Designing a nanobody against ribosomal protein bS20

The chemical problem at this site is how to grip a helical surface crowded with lysine and arginine. These long, flexible side chains offer charged tips for salt bridges and hydrocarbon stems for packing, with a few hydrophobic residues lying among them. The target is small ribosomal subunit protein bS20 from Candidatus Marinimicrobia, and the binder is a 125-residue nanobody. All structures and outcomes here are model predictions, untested by experiment.

Target sequence: MPVKKTIAKRIRQAEKSEQYNRHYKSMLKTSIKKVLAAQDKTTAEPLLRAATAVIDKVVTKGVIHRNKGANQKERIQRYFSKLS

Starting binder: DVQLVESGGGLVQPGGSLRLSCAASGRTFDIPAIGWFRQAPGKAREFVVAIEWSGSTSDAVSLEGRFTISRDNAKNTVYLQINSLRPEDTAVYYCASAVLFLYDPRNVEEEFDYWGQGTLVTVSS

Structure prediction before any mutation:
Amino acid sequence: MPVKKTIAKRIRQAEKSEQYNRHYKSMLKTSIKKVLAAQDKTTAEPLLRAATAVIDKVVTKGVIHRNKGANQKERIQRYFSKLS
Amino acid sequence: DVQLVESGGGLVQPGGSLRLSCAASGRTFDIPAIGWFRQAPGKAREFVVAIEWSGSTSDAVSLEGRFTISRDNAKNTVYLQINSLRPEDTAVYYCASAVLFLYDPRNVEEEFDYWGQGTLVTVSS
Repeated sequence: MPVKKTIAKRIRQAEKSEQYNRHYKSMLKTSIKKVLAAQDKTTAEPLLRAATAVIDKVVTKGVIHRNKGANQKERIQRYFSKLS
Repeated sequence: DVQLVESGGGLVQPGGSLRLSCAASGRTFDIPAIGWFRQAPGKAREFVVAIEWSGSTSDAVSLEGRFTISRDNAKNTVYLQINSLRPEDTAVYYCASAVLFLYDPRNVEEEFDYWGQGTLVTVSS
């Protein structure tokens, strides 16, 4: 009985953590896609700011490592710099 | 968006080698990671290997070092070198790209957004 309850608790905690991470990863992916869909700096600038804030939030929540966050910021900033 | 076209599949003898190609076209900025999956007859599609724009690679645990991924940025092409081919490697091989790739082995397929049509590799016996 106690071993089965401990296993069930670990399963529930793993499922909750997995759902939490999927939520933030999906939000991050959506923010990045919006920047990459913009075709000029006027449209892209507010999207870039929003995506940067999402990256910082996702890093702070521990869903992704700060090095991954920095890579994504570099990526979207590079895209932005090439727009008219 | 991104279009992916696989090539290089075919019939090969056990112990042989093949190199698969995945040619990407469209917005090259949108290809942060390219990966290979395979689907054997009657089985679920499984992750094989991926490479990020940084050059970092991520392999499925069961590869045993027989699969090597590489990227030619000048040609926007990713290669999968398969060595020591076995009959169980018979499958349709797909390349796919991910806008965001964080490699979660339990959910890796969900991370990929664009998919090629697949190329058939048959290892005879």

Numbering runs sequentially along each chain, without an antibody numbering scheme. At the start, the binder's CDR1 loop lies against target L36, Y79 and K82, and CDR2 meets target K68 and E74. CDR3 packs against target K25, L28, K29, K33, I64 and Q72 and adds several salt bridges. All mutations are in the binder, and each variant is compared with the baseline, the best design up to that point.

P32G changes a CDR1 proline that only grazes target R75. Here's my read on P32G: probably a gain in affinity. The glycine has just as little contact, but the backbone of binder F29 now hydrogen-bonds to target R75. Replacing a rigid proline with glycine plausibly lets the loop settle into a better position. P32G enters the baseline.

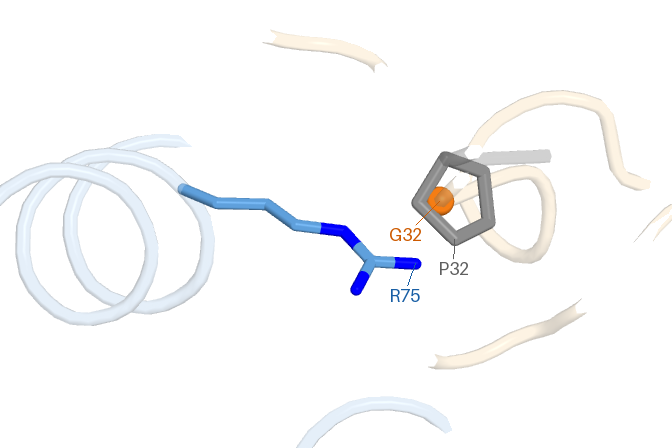
P32G beside target R75, with the old side chain in gray, the new residue in orange and target residues in blue. Dashes in these pictures mark polar contacts in a single prediction; the text follows the consensus of the predictions, so the two can differ.

I31D replaces the neighboring isoleucine, also in light contact with target R75. Should the binder carry I31D, its affinity for the target is predicted to fall. The aspartate finds no steady partner, and binder F29 loses both its bond to target R75 and its packing on target K82. New CDR3 contacts with target K68 do not compensate. The isoleucine may help seat CDR1 in a way that a small charged residue cannot, even near an arginine. I31 stays.

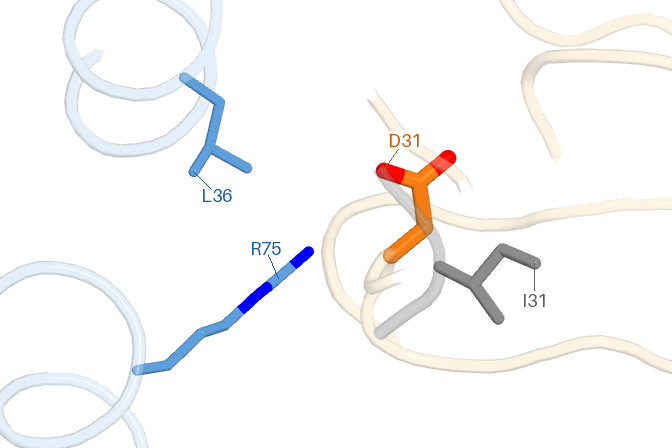
I31D with target L36 and R75.

N107S shortens a CDR3 asparagine that brushes target R22. In the N107S variant, the binder's modelled hold on the target is about the same. The serine hydrogen-bonds to target R22, and binder L102 adds packing on target K68. An exposed hydrogen bond may do little more than replace one to water. The baseline keeps N107.

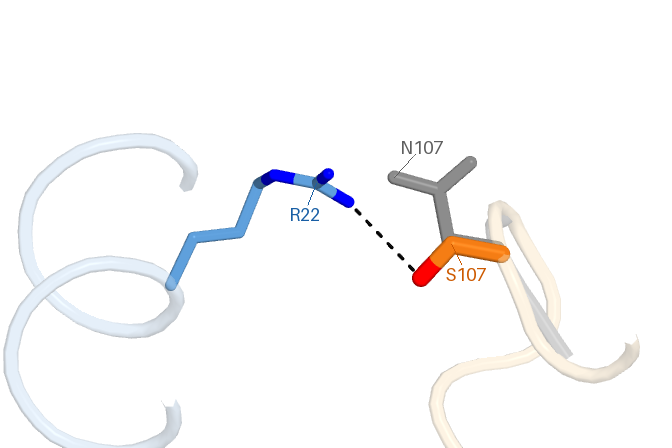
N107S with target R22.

S54D alters a CDR2 serine in marginal contact with target N71. My read on S54D is a probable gain in affinity. The aspartate hydrogen-bonds to target N71, and binder W53 now both bonds to and packs on that asparagine. The backbone of binder F101 also gains a bond to target K68. A carboxylate is a good acceptor for the asparagine amide, and this pairing seems to secure the neighboring tryptophan as well. S54D joins P32G in the baseline.

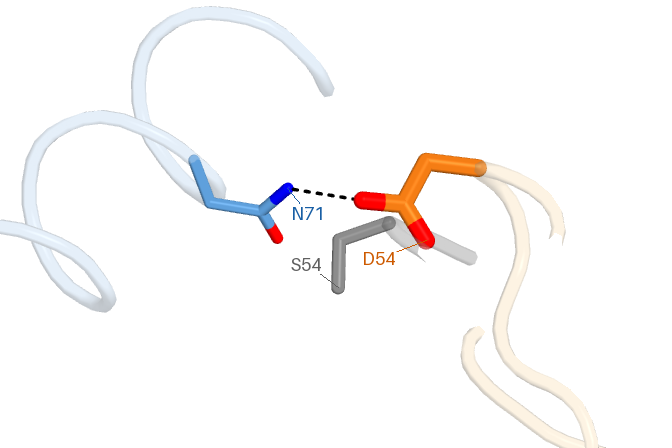
S54D with target N71.

R106P replaces a CDR3 arginine with no steady target contact. With R106P, the binder's affinity is expected to hold steady. The proline makes no lasting contact either. Removing a positive charge might seem useful against a basic target, but this one apparently sits too far from the interface to matter. The mutation is not kept.

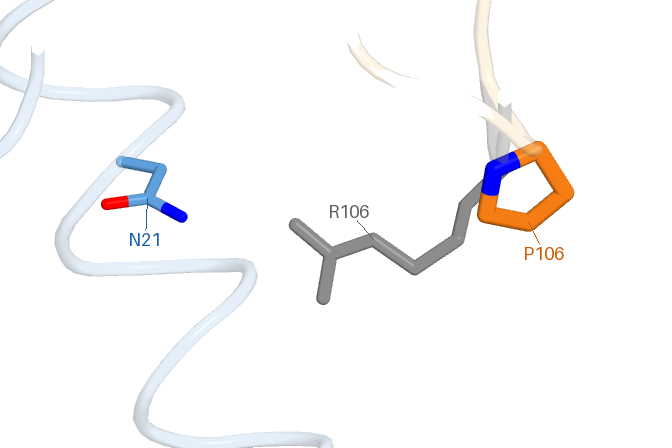
R106P with target N21.

E110D shortens the CDR3 glutamate that forms a salt bridge with target R22. In the E110D variant, the predicted hold on the target is essentially unchanged. The bridge disappears, presumably because aspartate lacks the reach. Together with N107S, this suggests that contacts with target R22 contribute little. E110 remains.

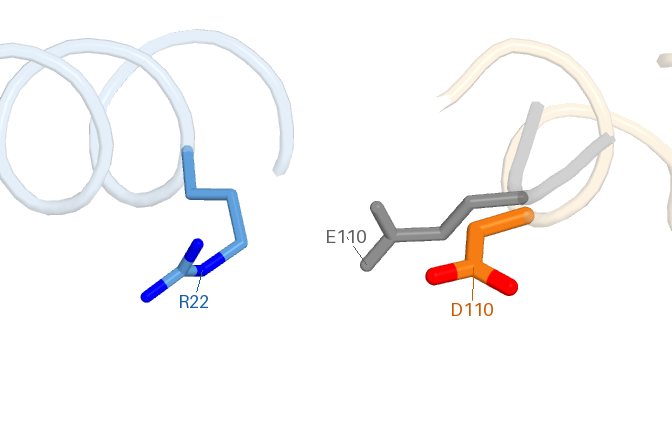
E110D with target R22.

W53D replaces the CDR2 tryptophan that hydrogen-bonds to target N71 and packs on target N71, E74, R75 and R78. Here I read a probable loss in affinity. The aspartate packs on target R75 and forms salt bridges with it and target R78. However, binder D54 loses its bond to target N71, binder D30 its backbone bond to target R75, and binder D104 its bridge to target K25. Two exposed charge pairs seem a poor exchange for a broad ring that covers four residues and supports its neighbor. The baseline keeps W53.

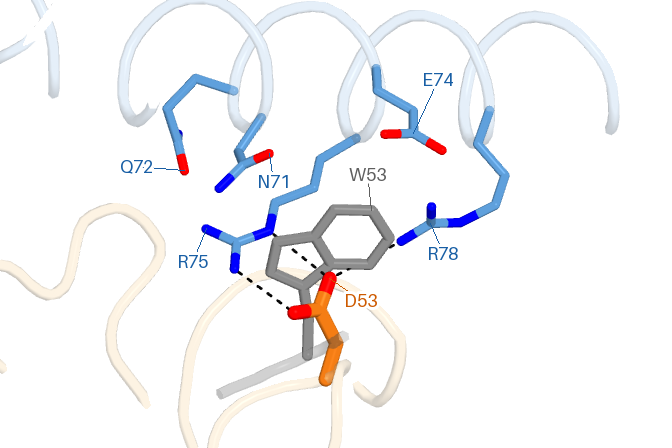
W53D with target N71, Q72, E74, R75 and R78.

R27F+D113Y changes two loops. In CDR1, R27 hydrogen-bonds to the backbone of target L36, and in CDR3, D113 forms a salt bridge with target K29. Should the binder carry both mutations, its predicted affinity will fall sharply. The phenylalanine packs on target L36 and Y79, while the tyrosine only skims target K33. The bond from binder W53 to target N71 and the bridge from binder D104 to target K25 are also lost. Giving up the charge pair at target K29 may be costly, but this variant cannot separate the two mutations. Neither is kept.

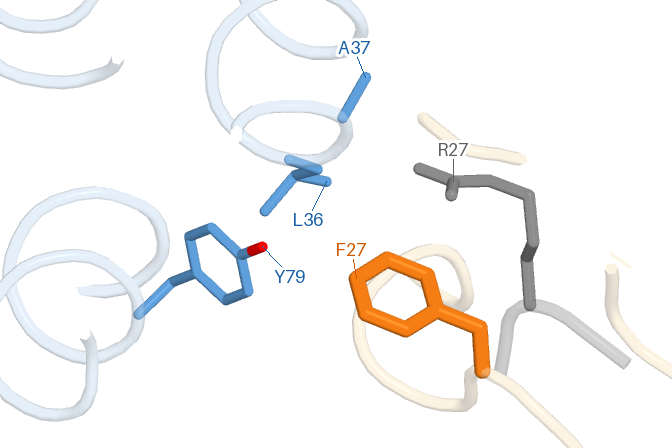
R27F, from the R27F+D113Y variant, with target L36, A37 and Y79.

W53D+V99I pairs the tryptophan replacement with a larger residue in CDR3. W53 covers target N71, E74, R75 and R78, while V99 packs on target K33 and bonds through its backbone to target R75. In this variant, the binder's computed hold is weaker. The isoleucine packs on target I32, K33 and L36 but lacks the backbone bond. D53 again bridges the two target arginines, and binder E52 gains a bridge to target R75. CDR1 contacts rearrange, and binder D54 again loses target N71. Since W53D is unfavorable alone, it could account for the result. V99I does not rescue it, and its own effect remains unknown. Both are set aside.

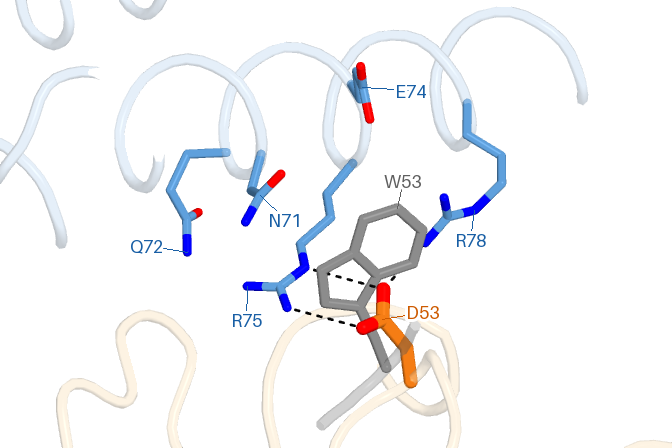
W53D, from the W53D+V99I variant, with target N71, Q72, E74, R75 and R78.

S58T adds a methyl group to a CDR2 serine with no steady target contact. My read on S58T: probably no real difference in affinity. The threonine also stays clear of the target, which likely explains the result. Binder L100 picks up packing on target I32, with no evident benefit. S58 stays.

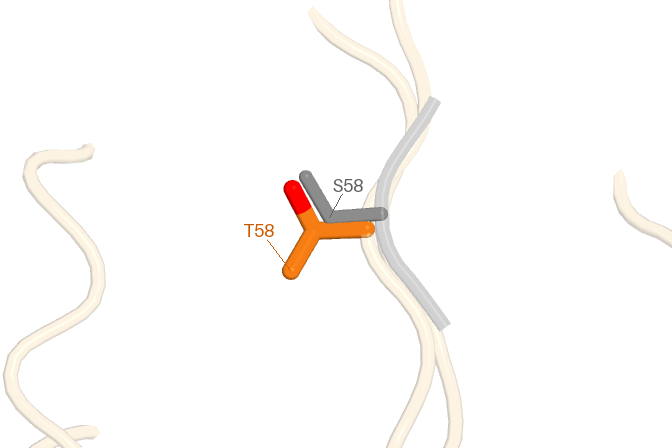
S58T, with no target residue close enough to be drawn.

D30W replaces a CDR1 aspartate whose backbone hydrogen-bonds to target R75. Should the binder carry D30W, its affinity is expected to stay about level. The tryptophan packs on target K33 and A37, and the backbone bond is gone. The new packing may simply offset that loss. The baseline is unchanged.

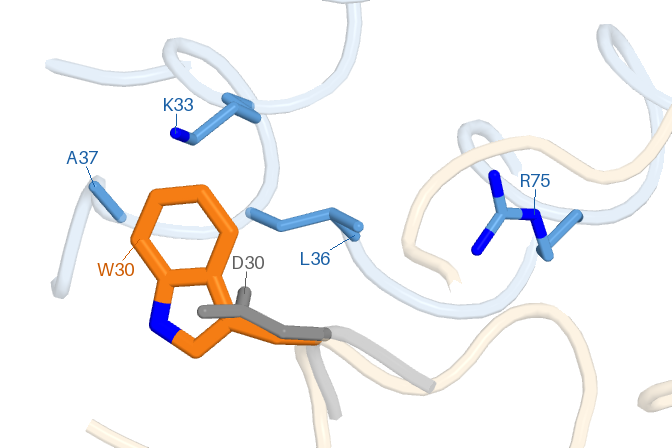
D30W with target K33, L36, A37 and R75.

R27Y puts a tyrosine in place of the arginine that bonds to the backbone of target L36. In the R27Y variant, the modelled hold is much as before. The tyrosine has no steady contact, and binder F29 comes off target Y79, so both of these CDR1 contacts appear dispensable. That casts more suspicion on D113Y in the earlier pair, although tyrosine and phenylalanine need not behave alike at position 27. R27Y is not adopted.

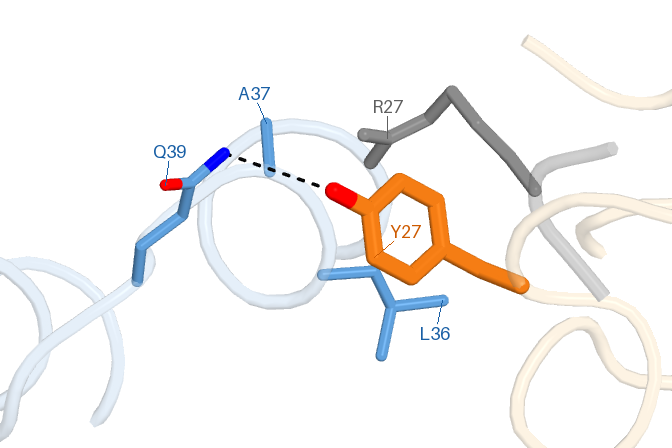
R27Y with target L36, A37 and Q39.

F29L+I34T makes two CDR1 side chains smaller. F29 packs on target Y79, while I34 has no steady target contact. I read this pair as a probable gain in affinity. Neither new residue holds a contact with the target. Instead, binder I31 takes over the packing on target Y79 and gains a backbone bond to target R75, while binder R27 and D30 lose their hydrogen bonds. The loop seems to reseat itself around I31, which fits the earlier cost of I31D. Neither mutation can be credited separately, and both enter the baseline.

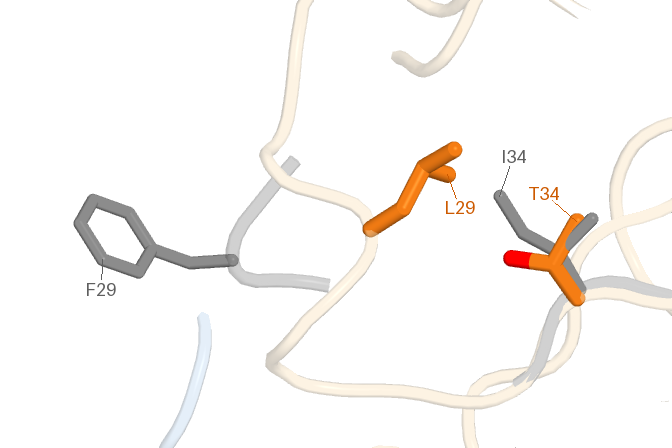
F29L+I34T, with the old binder laid onto the new pose and no target residue close enough to be drawn.

R106P returns on this new baseline, where the arginine still has no steady target contact. With the proline in place, predicted affinity again holds steady. It too makes no lasting contact, so the position appears tolerant with either arrangement of CDR1. R106 is retained.

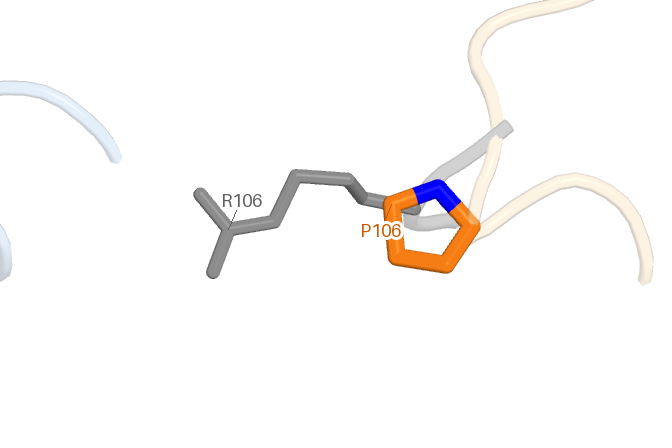
R106P on the updated baseline, with no target residue close enough to be drawn.

L100D+L102M changes both CDR3 leucines. L100 packs on target L28, K29 and Q72, and L102 on target K25, I64 and K68. In this variant, the binder's predicted hold is far weaker. No reliable bound arrangement emerges, so there are no new contacts to interpret. A likely cause is the cost of burying a carboxylate against target L28 and losing the leucine's packing, but the methionine may contribute too. Both leucines stay.

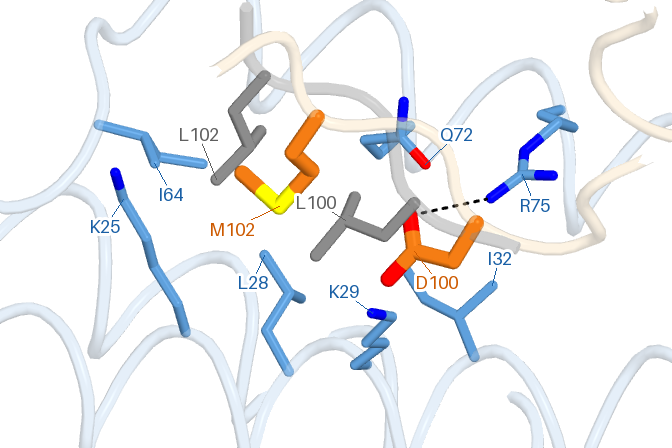
L100D+L102M with target K25, L28, K29, I32, I64, Q72 and R75.

D30S+N107S places serines in CDR1 and CDR3, at positions that now have no steady target contact. My read is that affinity probably does not change. Neither serine finds a partner, and the bond to target R22 seen with N107S alone does not recur. Binder I31 adds packing on target L36 without apparent benefit. Both positions seem peripheral in this pose, and the mutations are not kept.

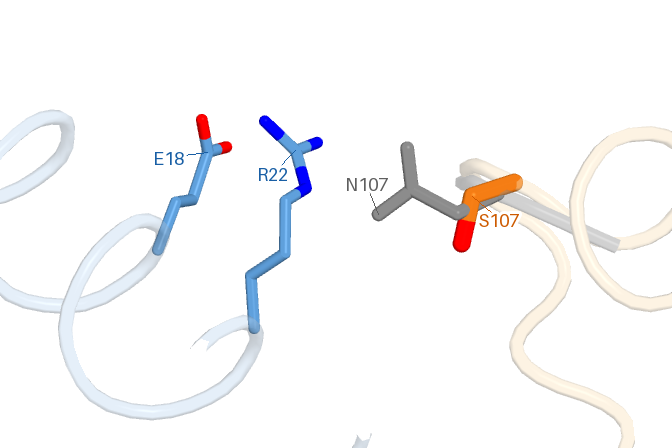
N107S, from the D30S+N107S variant, with target E18 and R22.

The best design overall is F29L+P32G+I34T+S54D. It is predicted to bind far better than the starting nanobody, and its interface is modelled with confidence.

Final binder: DVQLVESGGGLVQPGGSLRLSCAASGRTLDIGATGWFRQAPGKAREFVVAIEWDGSTSDAVSLEGRFTISRDNAKNTVYLQINSLRPEDTAVYYCASAVLFLYDPRNVEEEFDYWGQGTLVTVSS

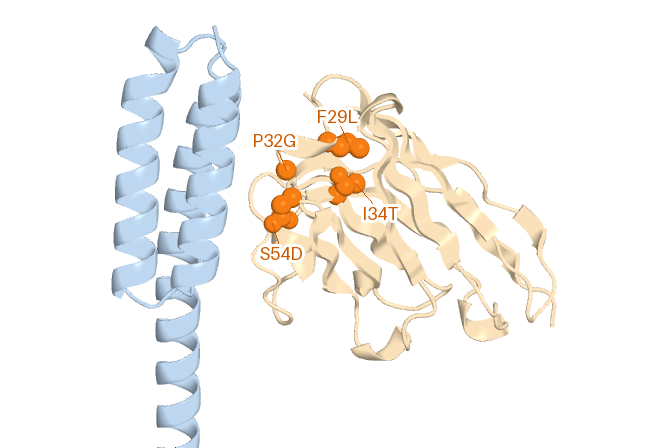
The final complex, with the target in pale blue, the binder in pale orange and the side chains that differ from the start as orange spheres.

The predictions favor a binder that packs against this target's hydrophobic residues and side-chain stems, with acids at selected positions. In CDR3, that means hydrophobic side chains at V99, L100 and L102, covering target K25, L28, K29, I32, K33, I64, K68 and Q72. In CDR2, it means a broad aromatic at W53 over target N71, E74 and R75, with an acceptor at D54 for target N71. In CDR1, it means a hydrophobic I31 on target Y79, helped by glycine at 32 and the L29 and T34 pair.

Binder E52, D104 and D113 pair with target K68, K25 and K29, respectively, and the backbones of binder I31, V99, F101 and E111 add hydrogen bonds. These are sensible to preserve, though their individual worth is not established. The predictions argue against aspartate at binder positions 31 and 53, and strongly against L100D+L102M and R27F+D113Y. They show little return from the substitutions tried at 30, 58, 106, 107 and 110. Above all, they disfavor trading a well-packed side chain for an acid merely because the target is basic.